Researcher: An arginine on a loop of the target, quinone oxidoreductase 1 from Actinomycetes, meets both the first and fourth helices of a 72-residue minibinder.

The target is: MPRALLYDEFGGIDVLYIGEVPHSEMQPGQVRLSVKAAALNPFDFKMRSGLIPMPATFPHGVGNDVAGIVTEVAAGSTYFNGDPIVAGDEVLGFADQNAIAEDVVLGASQIAPKPAGLSWEVAGGLAVAGLTADACITALNISAADTLGVSAAAGSVGQVFCQLALAKGATVIGSASPANAEFLRQLGVIPVDYTGDIAAQFTFAAPHGLTKFQDNFGRPAIDMALGLGLSPEKVCSIVDHGAVAELGLATPGRYERSASKLSELAHLVASGKLTLNVQARFPLEHFREACELLEARHVRGKVVITF

The starting binder is: DPVDIFREDLDKLSPEDREKMEALIRIIGNPKLTVQEKRAAFEAALEVAKESPNEDAVRNAIKPVFRHYYMH

How should I read the binder's mutations?

Modeller: All structures and outcomes here are computed rather than measured, so real binding may differ. Each candidate is compared with the template, the best design so far.

Researcher: Binder Arg39, in helix 3, hydrogen-bonds to the backbone of target Gly50 and Ile52 and rests against Pro53. What is the net effect of Arg39→Met?

Modeller: A predicted loss in binding. No reliable bound arrangement emerges. Methionine's side chain cannot donate those hydrogen bonds, which probably help anchor the helix.

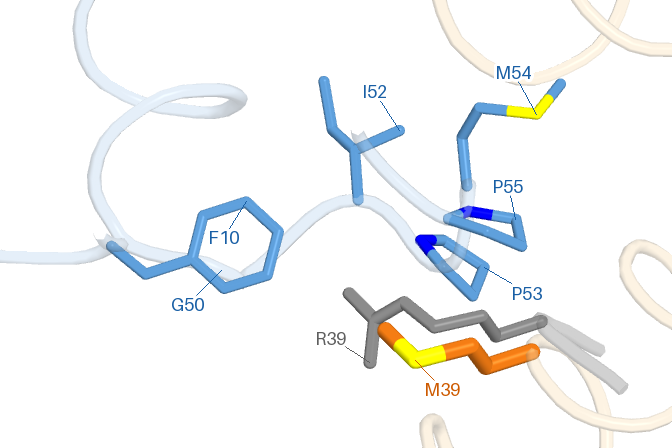
Arg39→Met, with the old side chain gray, the new one orange, and target residues including Gly50, Ile52 and Pro53 blue. In every panel, a dashed line is a polar contact in that particular model; only those that persist from model to model count as bonds in the text.

Researcher: Binder Arg67, in helix 4, lies against the similarly charged target Arg257. Does Arg67→Tyr leave binding intact?

Modeller: Yes, and predicted binding improves, so this becomes the template. Tyrosine contacts target Tyr255 and Arg257, hydrogen-bonding to the latter. It likely replaces repulsion with a favorable pairing.

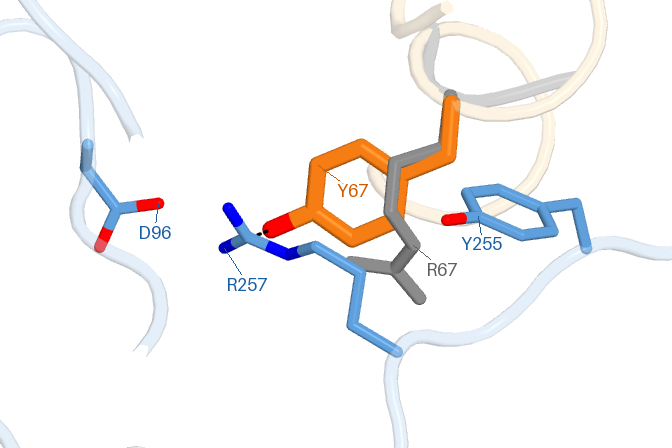
Arg67→Tyr beside target Asp96, Tyr255 and Arg257.

Researcher: Would Tyr67→Lys, replacing that new partner of target Tyr255 and Arg257, be worth keeping?

Modeller: No, predicted binding declines sharply. Lysine loses the packing and hydrogen bond and returns a positive charge beside target Arg257, presumably restoring the repulsion.

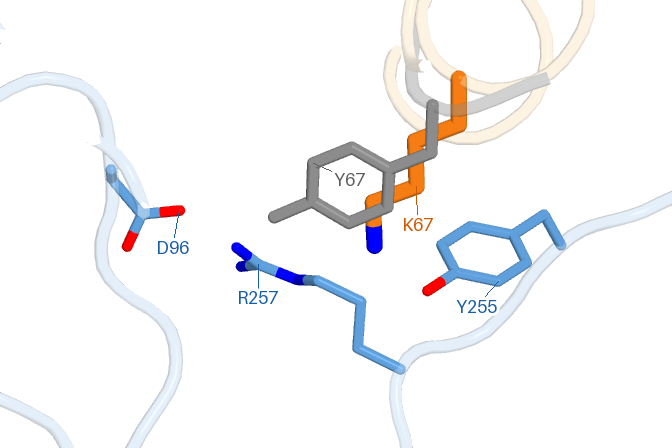
Tyr67→Lys beside target Asp96, Tyr255 and Arg257.

Researcher: Binder Tyr70, in helix 4, sits against target Ile52 and Pro53. What does Tyr70→Leu do overall?

Modeller: It brings a large predicted loss, and the binder cannot be placed with confidence. Leucine is hydrophobic, but this loop may need the ring's broad face.

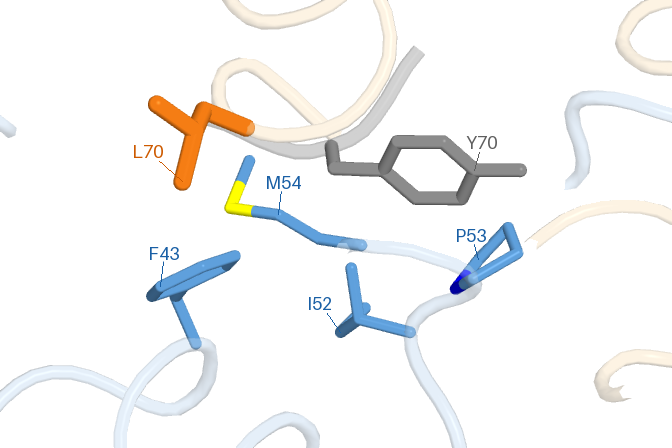
Tyr70→Leu with target Phe43, Ile52, Pro53 and Met54.

Researcher: Its binder neighbor Tyr69 leans on target His241. Does binding survive Tyr69→Arg?

Modeller: It is predicted to suffer badly. The binder's placement is uncertain, so I can only suggest that a flexible, charged chain substitutes poorly for a ring against the histidine.

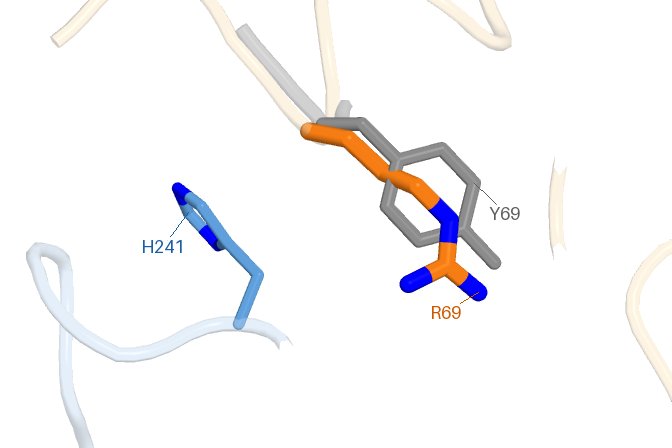
Tyr69→Arg near target His241.

Researcher: Would Tyr69→Gln, at the same contact with target His241, be worth adopting?

Modeller: No, expected binding falls steeply, again without a dependable bound structure. Glutamine is neutral, so losing the ring explains both results better than charge does.

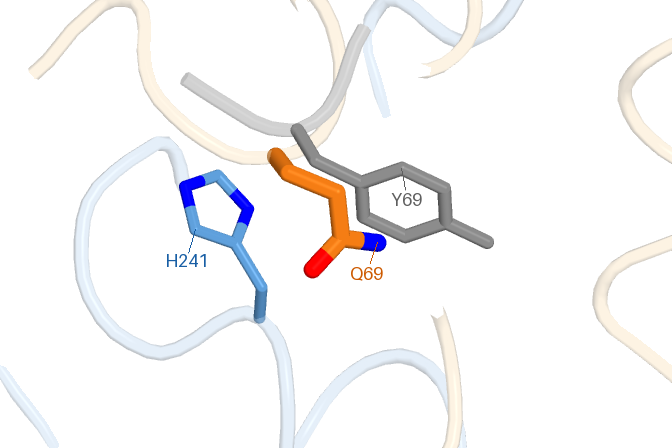
Tyr69→Gln near target His241.

Researcher: The binder's terminal His72 touches target Thr132 and Ile238. What is the net effect of His72→Arg?

Modeller: Essentially none is predicted, so the template stays. Arginine still touches target Thr132 but exchanges Ile238 for Pro252 and Tyr255, perhaps an even trade.

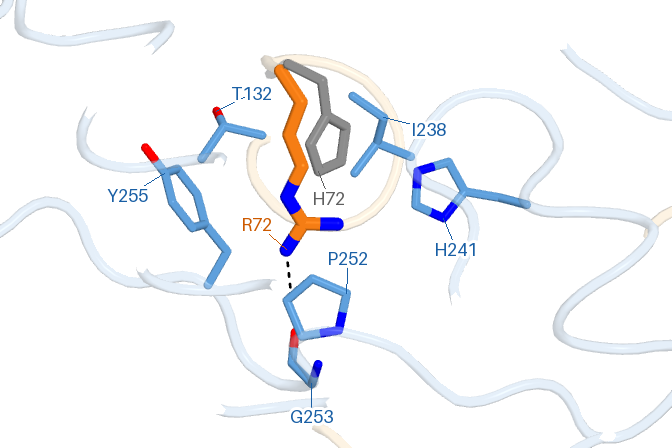
His72→Arg among target Thr132, Ile238, Pro252 and Tyr255.

Researcher: Back at binder Tyr70, over target Ile52 and Pro53, does Tyr70→Val preserve binding?

Modeller: No, it greatly impairs modelled binding. Valine touches target Phe43 and Ile52 but misses Pro53, while binder Phe66 loses target Phe43 and Ile52. As with leucine, a smaller aliphatic group seems unable to stand in for the ring.

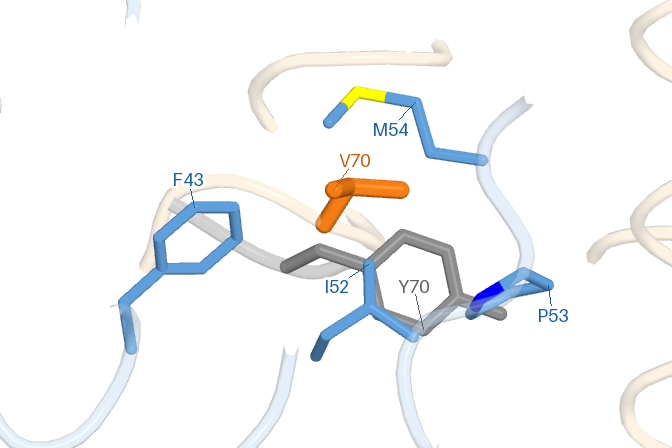
Tyr70→Val with target Phe43, Ile52, Pro53 and Met54.

Researcher: Binder Pro64, in helix 4, contacts the target's loop arginine, Arg254. Would Pro64→Phe be worth keeping?

Modeller: Yes, predicted binding improves, and it joins Tyr67 in the template. Phenylalanine extends along target Arg254, Tyr255 and Glu256, probably helping by covering more of the loop.

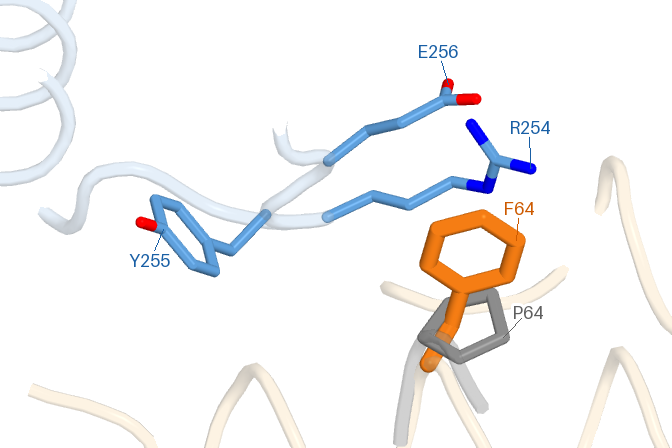
Pro64→Phe alongside target Arg254, Tyr255 and Glu256.

Researcher: Binder His68, in helix 4, touches target Thr251 and Gly253 and hydrogen-bonds to the latter's backbone, while its own backbone bonds to target His241. What is the net result of His68→Thr?

Modeller: No appreciable change in predicted binding, so histidine stays. Threonine instead touches target Arg254 and hydrogen-bonds to the Tyr255 backbone, which may compensate.

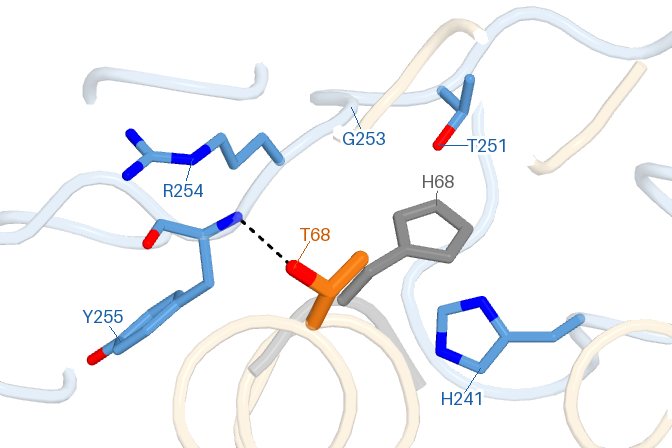
His68→Thr among target His241, Thr251, Gly253, Arg254 and Tyr255.

Researcher: In this template, binder His72 rests on target Ile238. Does His72→Val leave binding intact?

Modeller: Yes, and computed binding improves, so Val72 is carried forward. It settles against target Pro252 and Tyr255. Arginine reaches those too without benefit, suggesting that a compact nonpolar group suits them better, although the templates differ.

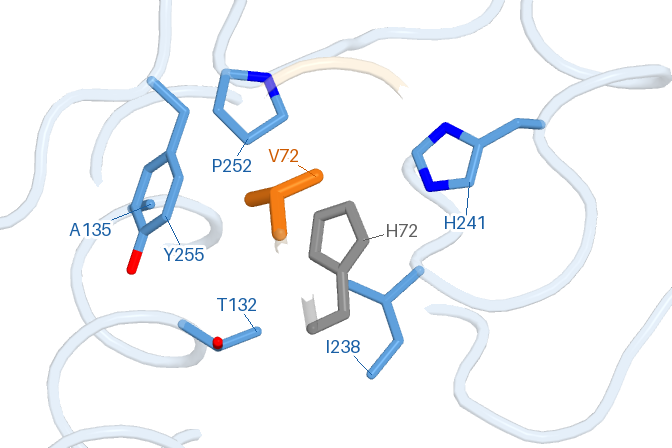
His72→Val among target Ile238, Pro252 and Tyr255.

Researcher: Binder Phe66, in helix 4, nestles among target Phe43, Ile52 and Met54. Is Phe66→Tyr worth adopting?

Modeller: No, predicted binding drops greatly. Tyrosine keeps those contacts and adds a hydrogen bond to target Gln97, so the contacts do not explain it. Burying a hydroxyl in this greasy patch may be costly.

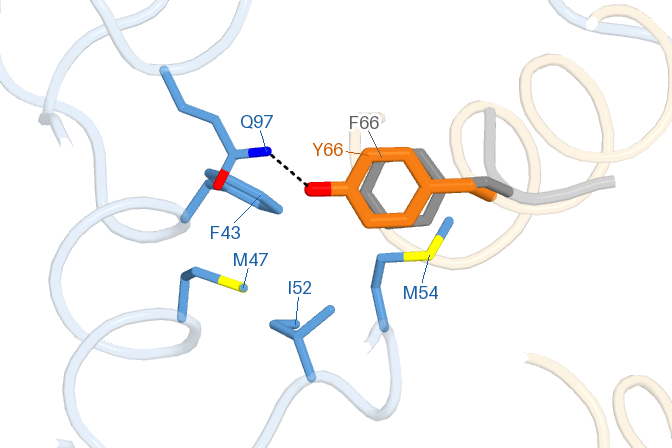
Phe66→Tyr with target Phe43, Ile52, Met54 and Gln97.

Researcher: Binder Gly29, in helix 2, just grazes target Ala245. What is the net effect of Gly29→Trp?

Modeller: A large predicted loss. Tryptophan only brushes target His241, Val244 and Ala245, while binder Phe64 loses target Tyr255 and binder Phe66 loses target Phe43. Its bulk may shift the binder's seating.

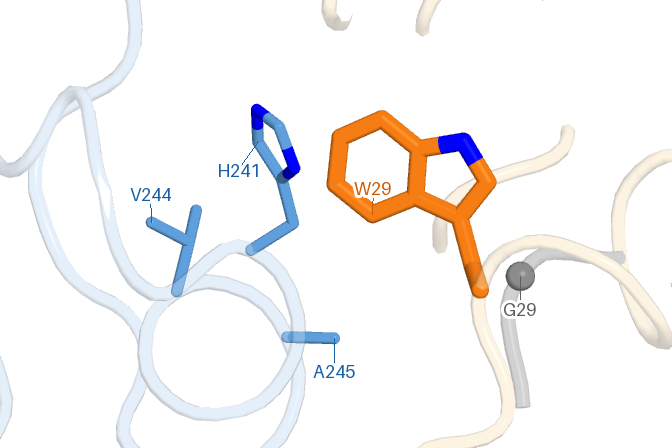
Gly29→Trp near target His241, Val244 and Ala245.

Researcher: Binder Phe64 spans target Arg254, Tyr255 and Glu256. Does binding hold up with Phe64→Asn?

Modeller: No, it is predicted to weaken. Asparagine keeps only target Arg254, and binder Tyr67 loses its hydrogen bond to target Arg257. A new salt bridge from binder Lys63 to target Asp96 apparently cannot make up for the ring's coverage.

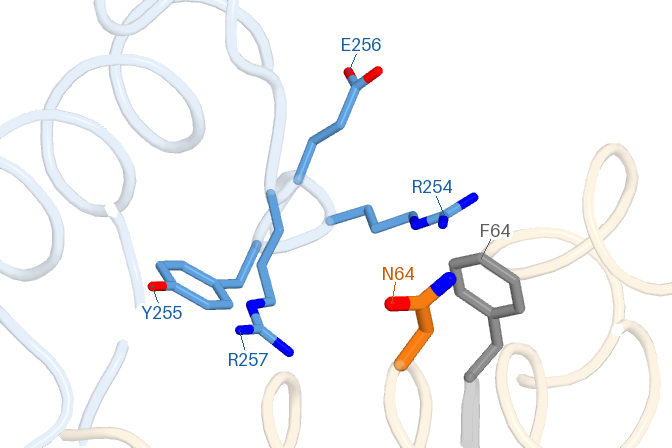
Phe64→Asn alongside target Arg254, Tyr255, Glu256 and Arg257.

Researcher: Binder Asn60, in helix 4, scarcely reaches target Arg254. Would Asn60→Asp be worth keeping?

Modeller: Not especially; predicted binding barely changes, and the template stands. Aspartate makes no lasting target contact, probably sitting too far out to pair with the arginine.

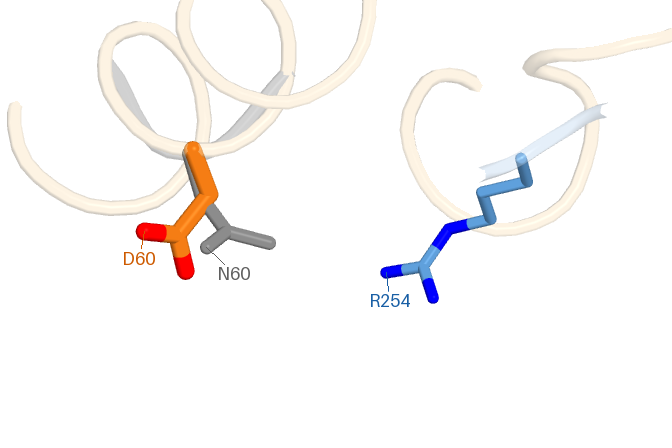
Asn60→Asp with target Arg254.

Researcher: Returning to binder Phe66, against target Phe43, Ile52 and Met54, what does Phe66→Ile do on balance?

Modeller: It gives a predicted loss. Isoleucine keeps target Phe43 and Met54 but misses Ile52, whose backbone also loses its hydrogen bond from binder Arg39. The smaller side chain likely fills the patch less well.

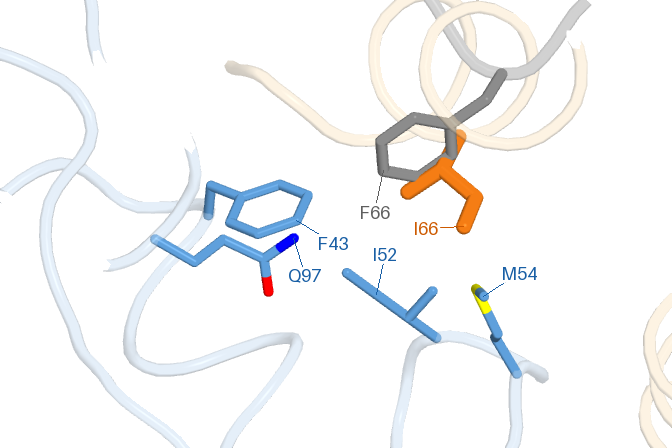
Phe66→Ile with target Phe43, Ile52, Met54 and Gln97.

Researcher: Which design comes out best overall?

Modeller: The one carrying Pro64→Phe/Arg67→Tyr/His72→Val. It is predicted to bind far better than the starting binder, with a confidently modelled interface.

Its sequence is: DPVDIFREDLDKLSPEDREKMEALIRIIGNPKLTVQEKRAAFEAALEVAKESPNEDAVRNAIKFVFYHYYMV

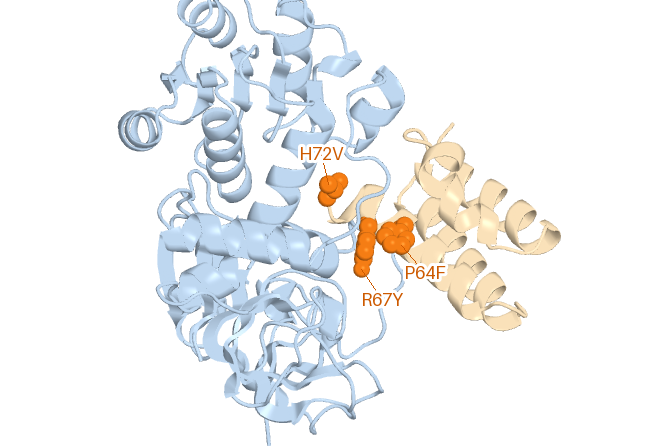
The final complex, with the target pale blue, the binder pale orange, and the side chains of Pro64→Phe/Arg67→Tyr/His72→Val as orange spheres.

Researcher: What does this target want from a binder?

Modeller: The predictions favor an aromatic-rich helix 4 that engages both sides of the site. Along the target loop from Pro252 to Arg257, they prefer a broad ring at binder position 64, a neutral, hydrogen-bonding tyrosine at 67, and a compact nonpolar residue at 72. Binder Glu8 and Asp9 form modelled salt bridges with target Arg254, though no candidate tests them.

On the other side, around target Phe43 and the loop from Gly50 to Pro55, they favor phenylalanine at binder position 66, tyrosine at 70, and arginine at 39 to hold the loop's backbone. Tyrosine is also preferred at binder position 69, beside target His241, while positions 60 and 68 tolerate the mutations tried.

The predictions argue against positive charge at binder position 67, methionine at 39, tryptophan at 29, an added hydroxyl at 66, and giving up the rings at 64, 66, 69 or 70.